# Reading the interface between a minibinder and a DUF2383 protein

The surface this binder covers is built from helices. It belongs to a DUF2383 domain-containing protein from Verrucomicrobiales, and it combines a stretch of nonpolar side chains and glycines with clusters of charged residues.

Target sequence: MEIPFDPAAPMYHTAHIHDRCICICNRLLRGELSAVETYTQVIDKYTHSDADEILRQIRKDHSRSANLLSANVRDMSGEPEKNSGAWGLVATVAQGAANLFGPRSAIESLLKGEEADRDDYENALLDENVGPECKELIREDLLPAVLHHVSTLQELVIRNEHES

The 90-residue minibinder meets this surface with its first and second helices.

Starting binder sequence: MSEEELQKILNGVFAKFFEILKILTLVNDEIEFLEGEKKEEFKKRKKEIYDLVARYIDEFMEAKEDADPYELYDKFEEVIKELKELKKEI

Predicted structure:
């Protein structure tokens, strides 16, 4: 990969990668903030469901992941994102799926979101702009949580098929 | 249409929606490293696409029983093409 052209600025090269890493980590943080919002909306629709406790635990996992990413951004001297940005539409879609098509559709929308989150973390592990400390956080904490969420939601979809 | 078939097309719609969000966030990140008139031009174009997606979602929800997930899928595919072109221009 070509290094940006500025031979007099080793700090410029390091600063460019550093800024990109902050940017990528903040993008991942916005996704986790959106997940917290989205699960909150879906949980409000399913307060009497057996799934309630499962969804609340997954929301806690996303809150923890958001906190870890926020701390990581601060460690890089970046400003952590505080809102979901464009990802805020996910909560709208999940709520709409629940209202129009019922609980299975809401769970399927959550599952698609977790799969997107998984893909984003996997891509970050391959991204040369993401520093080794950030990659370790993803590998050790963030991606394993998302993989568990995917598995849990897949099982929940199977259970809801029997409730028709 | 069976419930399984309906959920299959809805899952396709969800997948396209998340692809849109992924590209929008990558575009947003690229825009942050632009300056001047170019930055403002691309911010405006990105916002127009975001607003279009939000409107498509709202119209779909408001249509209730008349909501057409195949139509929404096609609209989202068109948005994806537009977003990929925008990203190339940056």
């Amino acid at each position: 990969m070509e290094i940006p052209f500025d031979p007099a600025a080793p700090m410029y090269h390091t600063a460019h990668i550093h800024d990109r890493c902050i940017c990528i980590c903040n993008r991942l943080l916005r996704g986790e903030l959106s997940a917290v919002e989205t699960y909150t909306q879906v949980i409000d629709k399913y307060t009497h469901s057996d799934a309630d406790e499962i969804l609340r635990q997954i929301r806690k996992d996303h809150s923890r992941s958001a906190n870890l990413l926020s701390a990581n951004v601060r460690d890089m001297s970046g400003e952590p994102e505080k809102n979901s940005g464009a990802w805020g539409l996910v909560a709208t879609v999940a709520q709409g799926a629940a209202n129009l098509f019922g609980p299975r559709s809401a769970i399927e929308s959550l599952l698609k979101g977790e799969e997107a989150d998984r893909d984003d973390y996997e891509n970050a592990l391959l991204d040369e702009n993401v520093g080794p400390e950030c990659k370790e956080l993803i590998r050790e904490d963030l991606l394993p949580a998302v993989l568990h969420h995917v598995s849990t939601l897949q099982e929940l979809v199977i259970r809801n098929e029997h409730e028709s | 249409m069976s419930e399984e078939e309906l959920q299959k097309i809805l899952n396709g719609v969800f997948a396209k929606f998340f692809e849109i969000l992924k590209i929008l966030t990558l575009v947003n990140d690229e825009i942050e490293f632009l300056e001047g008139e170019k930055k403002e031009e691309f911010k405006k174009r990105k916002k127009e696409i975001y607003d279009l997606v939000a409107r498509y979602i709202d119209e779909f929800m408001e249509a209730k029983e008349d909501a057409d997930p195949y139509e929404l899928y096609d609209k989202f595919e068109e948005v994806i093409k537009e977003l990929k072109e925008l990203k190339k221009e940056i």

Every structure here is a computed model, and every verdict on binding is a prediction drawn from the modeled interface, not a measurement. Each variant makes one replacement in the binder and is compared with the parent sequence, the best design up to that point.

## Nonpolar contacts on both helices

L6F replaces Leu6, which sits early in the binder's first helix and rests against the target's Phe101. Predicted affinity falls sharply. The new ring still touches Phe101, and binder Gln7 gains a hydrogen bond to target Ser105, so the contacts do not explain the loss.

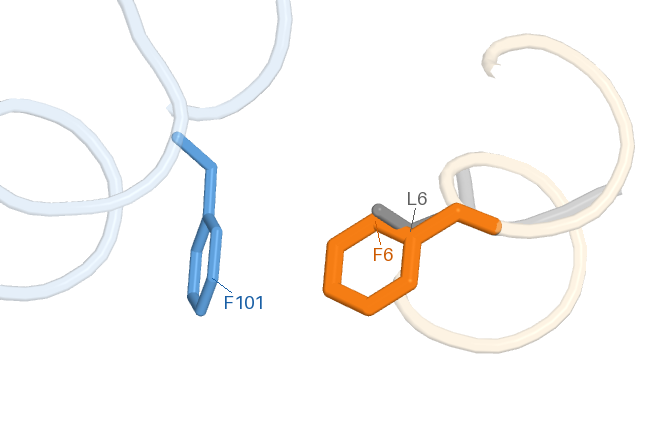
L6F beside target Phe101, with the old side chain in gray, the new one in orange and target residues in blue. Here and below, any dashes link polar atoms that lie close in one sampled model; only those that persist from model to model count as bonds in the text.

Farther along that helix, F18W enlarges Phe18, which lies against target Trp87, Val90, Lys112, Gly113 and Ala116. The replacement is predicted to diminish binding greatly, and the model finds no reliable placement for the binder. The hollow over Gly113 may fit a phenyl ring while leaving too little room for an indole.

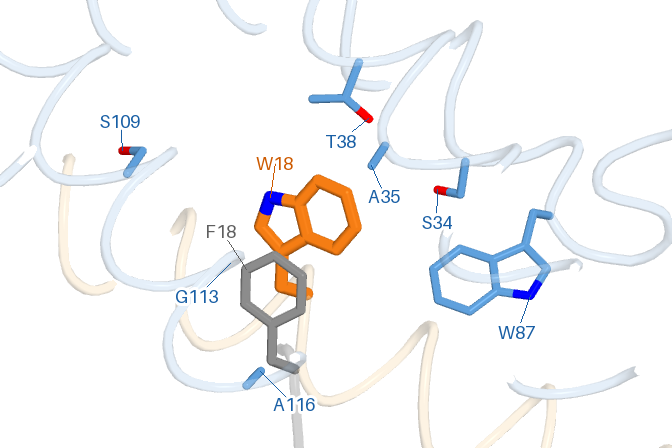
F18W with target residues including Trp87, Ser109, Gly113 and Ala116.

On the second helix, Y50A trims Tyr50, which covers the target's Ala86 and Leu89. Predicted affinity decreases steeply. The bound arrangement is uncertain, but a methyl group is probably too short to cover this patch.

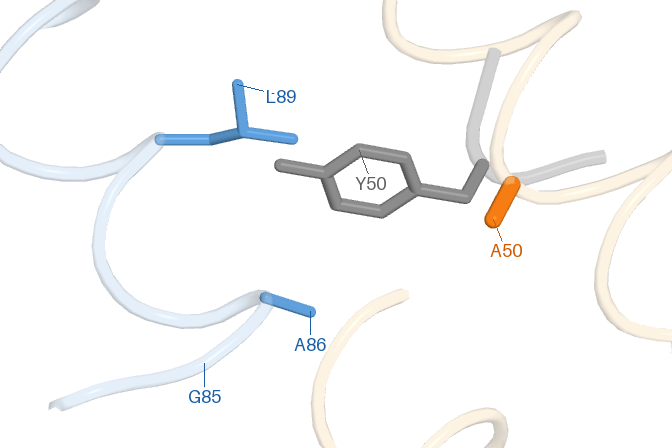
Y50A near target Gly85, Ala86 and Leu89.

Y50H exchanges the same tyrosine for histidine. Predicted affinity is essentially unchanged, and the parent sequence keeps Tyr50. Histidine still reaches target Ala86 and Leu89, which suggests that a ring's bulk matters here more than tyrosine's hydroxyl.

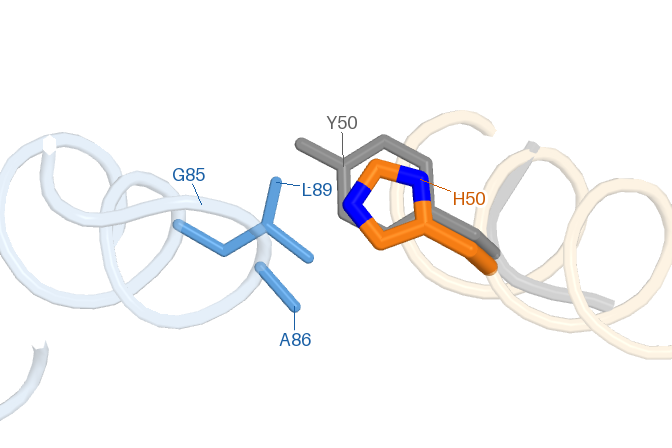
Y50H near target Gly85, Ala86 and Leu89.

## Polar side chains on the first helix

K22Q changes Lys22, which only grazes the target's Asp120 and Asn123. Predicted affinity rises, and Gln22 joins the parent sequence. The glutamine settles against target Trp87 and Ala116, forming hydrogen bonds with Asp120 and the backbone of Ala116. A well-placed amide seems to offer more than a positive charge hovering near an acid.

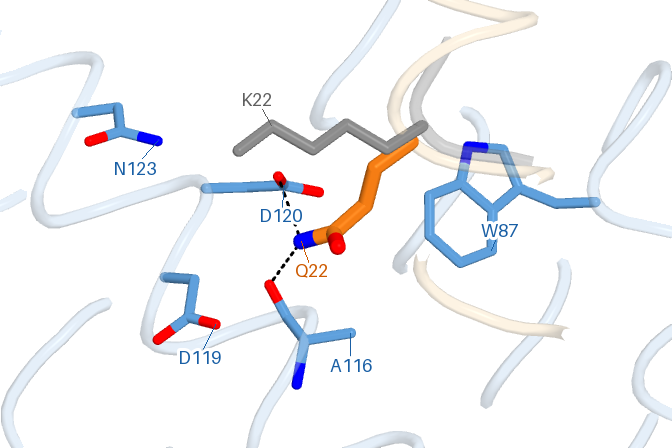
K22Q among target Trp87, Ala116, Asp119, Asp120 and Asn123.

N11L puts leucine in place of Asn11, which touches target Glu108 and forms a hydrogen bond with it. This is expected to reduce affinity substantially. Leucine contacts the target's Glu108 and Lys112 but cannot supply that bond. Nearby, binder Glu4 loses its salt bridge to target Arg104, although binder Gln7 gains hydrogen bonds to Arg104 and Glu108. A nonpolar group probably suits this charged patch poorly.

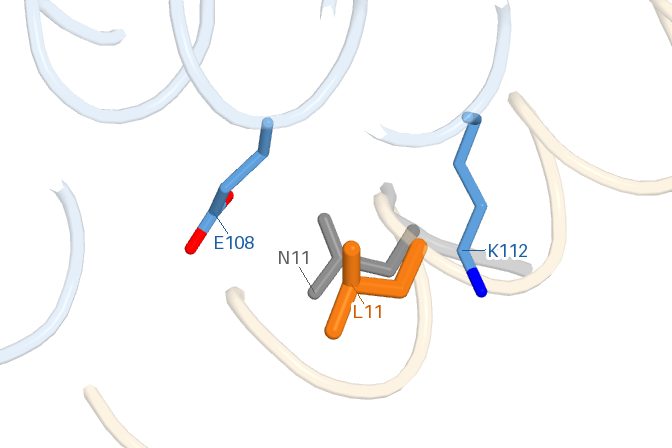
N11L facing target Glu108 and Lys112.

## The middle of the nonpolar face

F17I replaces Phe17, whose ring spans target Leu89, Val90 and Val93. Predicted affinity falls a long way, and no dependable complex emerges. The shorter, branched isoleucine likely cannot cover the same breadth of surface.

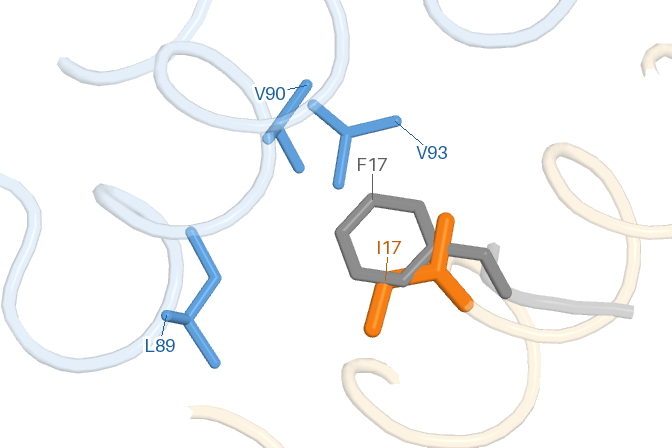
F17I opposite target Leu89, Val90 and Val93.

F18W comes up again, now in a binder carrying Gln22, and swaps the ring that sits over target Gly113 and its neighbors. Once more, predicted affinity decreases sharply and the binder's position is unresolved. Gln22 apparently does nothing to accommodate the larger ring.

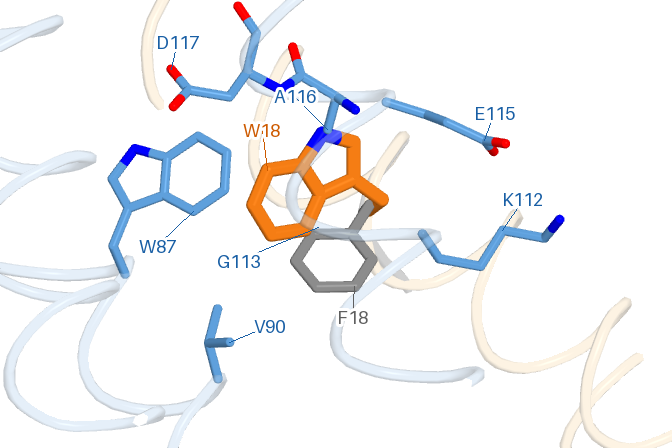
F18W overlaid on the parent's pose, with target residues including Trp87, Val90, Lys112, Gly113 and Ala116.

## Along the first helix, between the arginines and Phe101

D29P replaces Asp29, which touches target Cys23 and forms salt bridges with Arg27 and Arg30. It is predicted to diminish binding severely, leaving no trustworthy pose. Losing the negative charge is a plausible cause, and proline may also distort the helix because it lacks a backbone amide hydrogen.

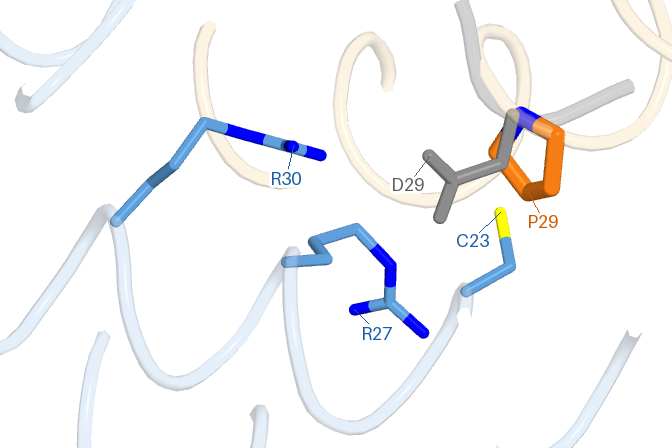
D29P overlaid on the parent's pose, beside target Cys23, Arg27 and Arg30.

F14I alters Phe14, nestled among the target's Val93, Ala97, Glu108, Ser109 and Lys112. Predicted affinity falls heavily. The new contacts cannot be assigned with confidence, but isoleucine is also nonpolar, so the ring's size and flat shape probably matter.

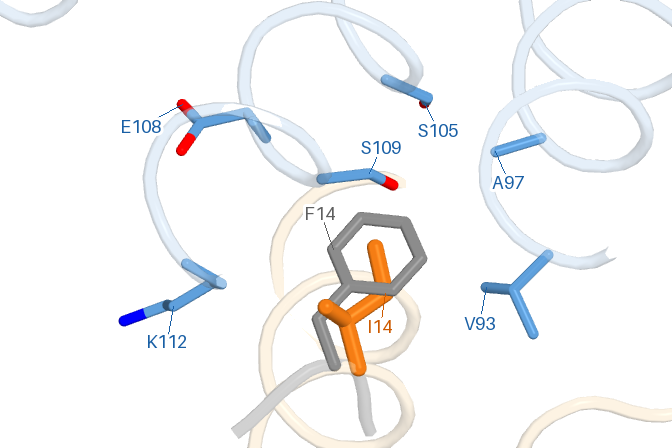
F14I among target Val93, Ala97, Ser105, Glu108, Ser109 and Lys112.

With F33M, methionine takes over from Phe33, which leans on target Asp19, Arg20 and Cys23. The replacement is expected to reduce affinity greatly, and the model cannot settle on a bound position. A rigid ring may cover the carbon portions of these residues better than a slender, flexible chain.

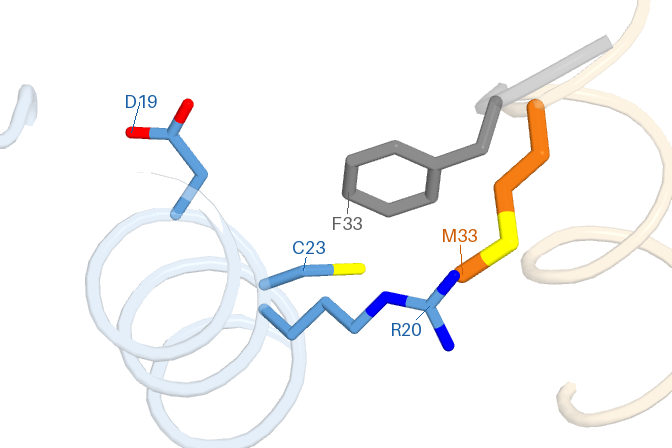
F33M next to target Asp19, Arg20 and Cys23.

L21N introduces an amide at Leu21, which rests on the target's Trp87. Predicted affinity decreases by a wide margin, with no clear docking arrangement. Asparagine would presumably give up nonpolar contact with the indole and pay a price for shedding water.

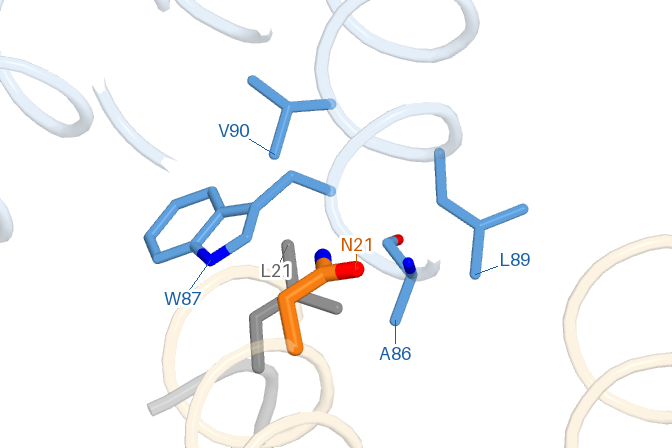
L21N near target Ala86, Trp87, Leu89 and Val90.

N11E makes an acid of Asn11, the hydrogen-bond partner of target Glu108. Predicted affinity falls far below the parent's, and the geometry of the complex is uncertain. Glutamate would likely repel Glu108, and like leucine it lacks asparagine's hydrogen-bond donor.

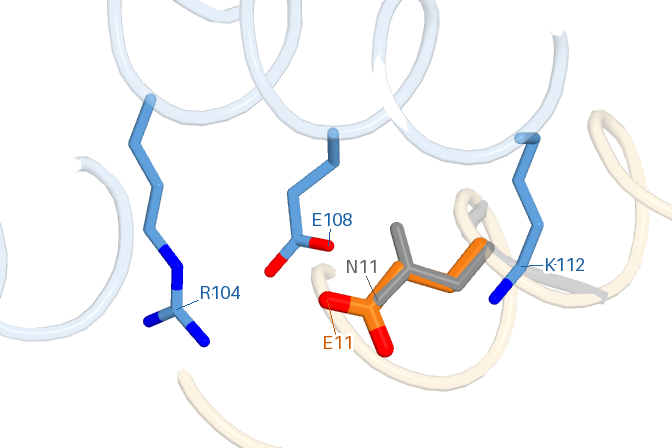
N11E overlaid on the parent's pose, with target Arg104, Glu108 and Lys112.

L10E places a charge at Leu10, another residue lying against target Phe101. This is predicted to diminish binding strongly. There is no reliable structure to inspect, but a carboxylate is probably a poor partner for that nonpolar ring.

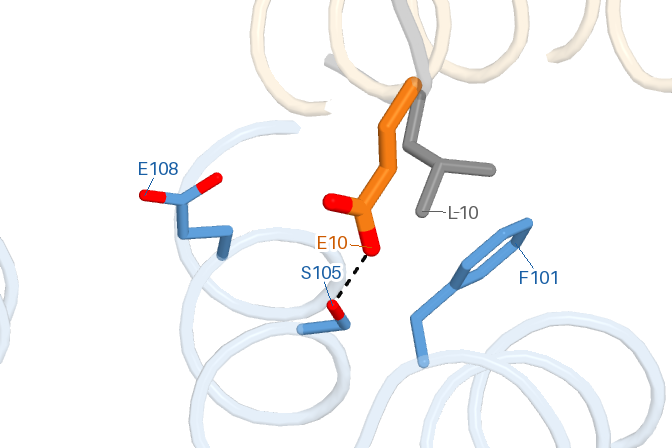
L10E with target Phe101, Ser105 and Glu108.

## The second helix over the target's Gly96

M61F replaces Met61, which contacts target Gly96 and Leu100. Predicted affinity increases greatly, and Phe61 is carried forward alongside Gln22. The ring keeps the old contacts and extends to target Val93 and Ala97, while binder Ile57 now also reaches target Leu89. Because glycine has no side chain, it leaves a shallow dip in the target helix, which a flat ring plausibly fills better than methionine.

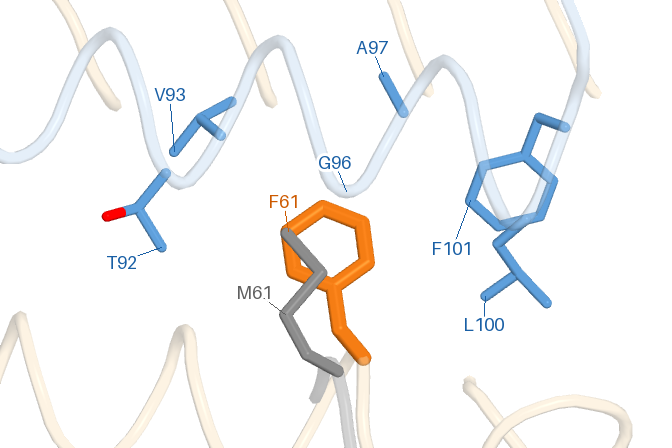
M61F with target Thr92, Val93, Gly96, Ala97, Leu100 and Phe101.

## The target's arginine patch

D29L substitutes leucine for Asp29, the acid paired with target Arg27 and Arg30. Predicted affinity falls steeply, so the parent sequence keeps aspartate. Leucine touches only target Cys23, and the salt bridges are gone. Elsewhere, binder Gln7 loses contact with target Arg104, as does binder Gln22 with target Trp87. Since leucine is comfortable in helices, the missing charge is the simplest explanation for both this result and the proline one.

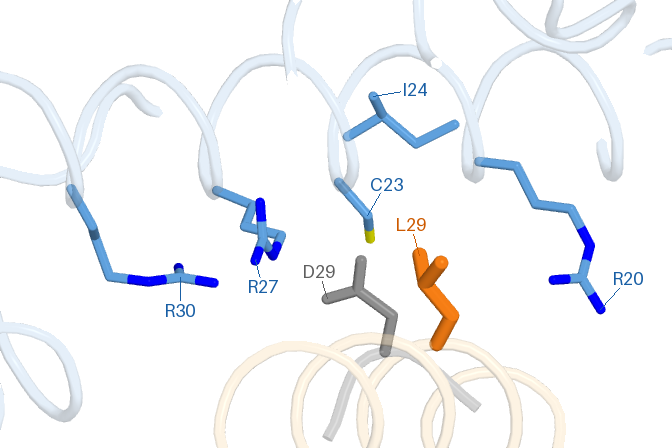
D29L among target Arg20, Cys23, Ile24, Arg27 and Arg30.

## The whole interface

The best design is K22Q+M61F, with a predicted affinity far above that of the starting binder.

Final binder sequence: MSEEELQKILNGVFAKFFEILQILTLVNDEIEFLEGEKKEEFKKRKKEIYDLVARYIDEFFEAKEDADPYELYDKFEEVIKELKELKKEI

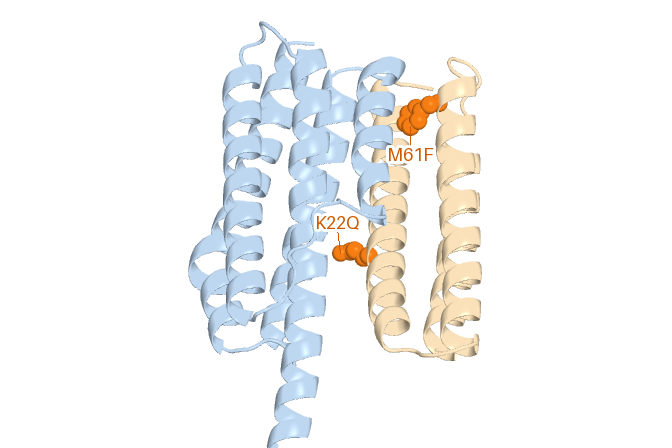
The final complex, with the target in pale blue, the binder in pale orange and the K22Q+M61F side chains as orange spheres.

The predictions favor a closely fitted nonpolar core. On the binder's first helix, that means phenylalanine at positions 14, 17 and 18 and leucine at 6, 10 and 21, with Phe33 covering the far end. On the second helix, they favor phenylalanine at 61, over the target's Gly96, and a ring at 50, where tyrosine and histidine serve about equally.

Around that core, they favor matched polar partners: binder Asn11 for target Glu108, binder Gln22 for target Asp120 and the Ala116 backbone, and binder Asp29 for target Arg27 and Arg30.

The replacements to avoid, by these predictions, are larger side chains at binder positions 6 and 18, loss of the rings at 14, 17, 33 and 50, and polar groups at 10 and 21. Giving up the amide at 11 or the acid at 29 also looks costly. Added bulk is expected to help only where its shape matches the target surface beneath it.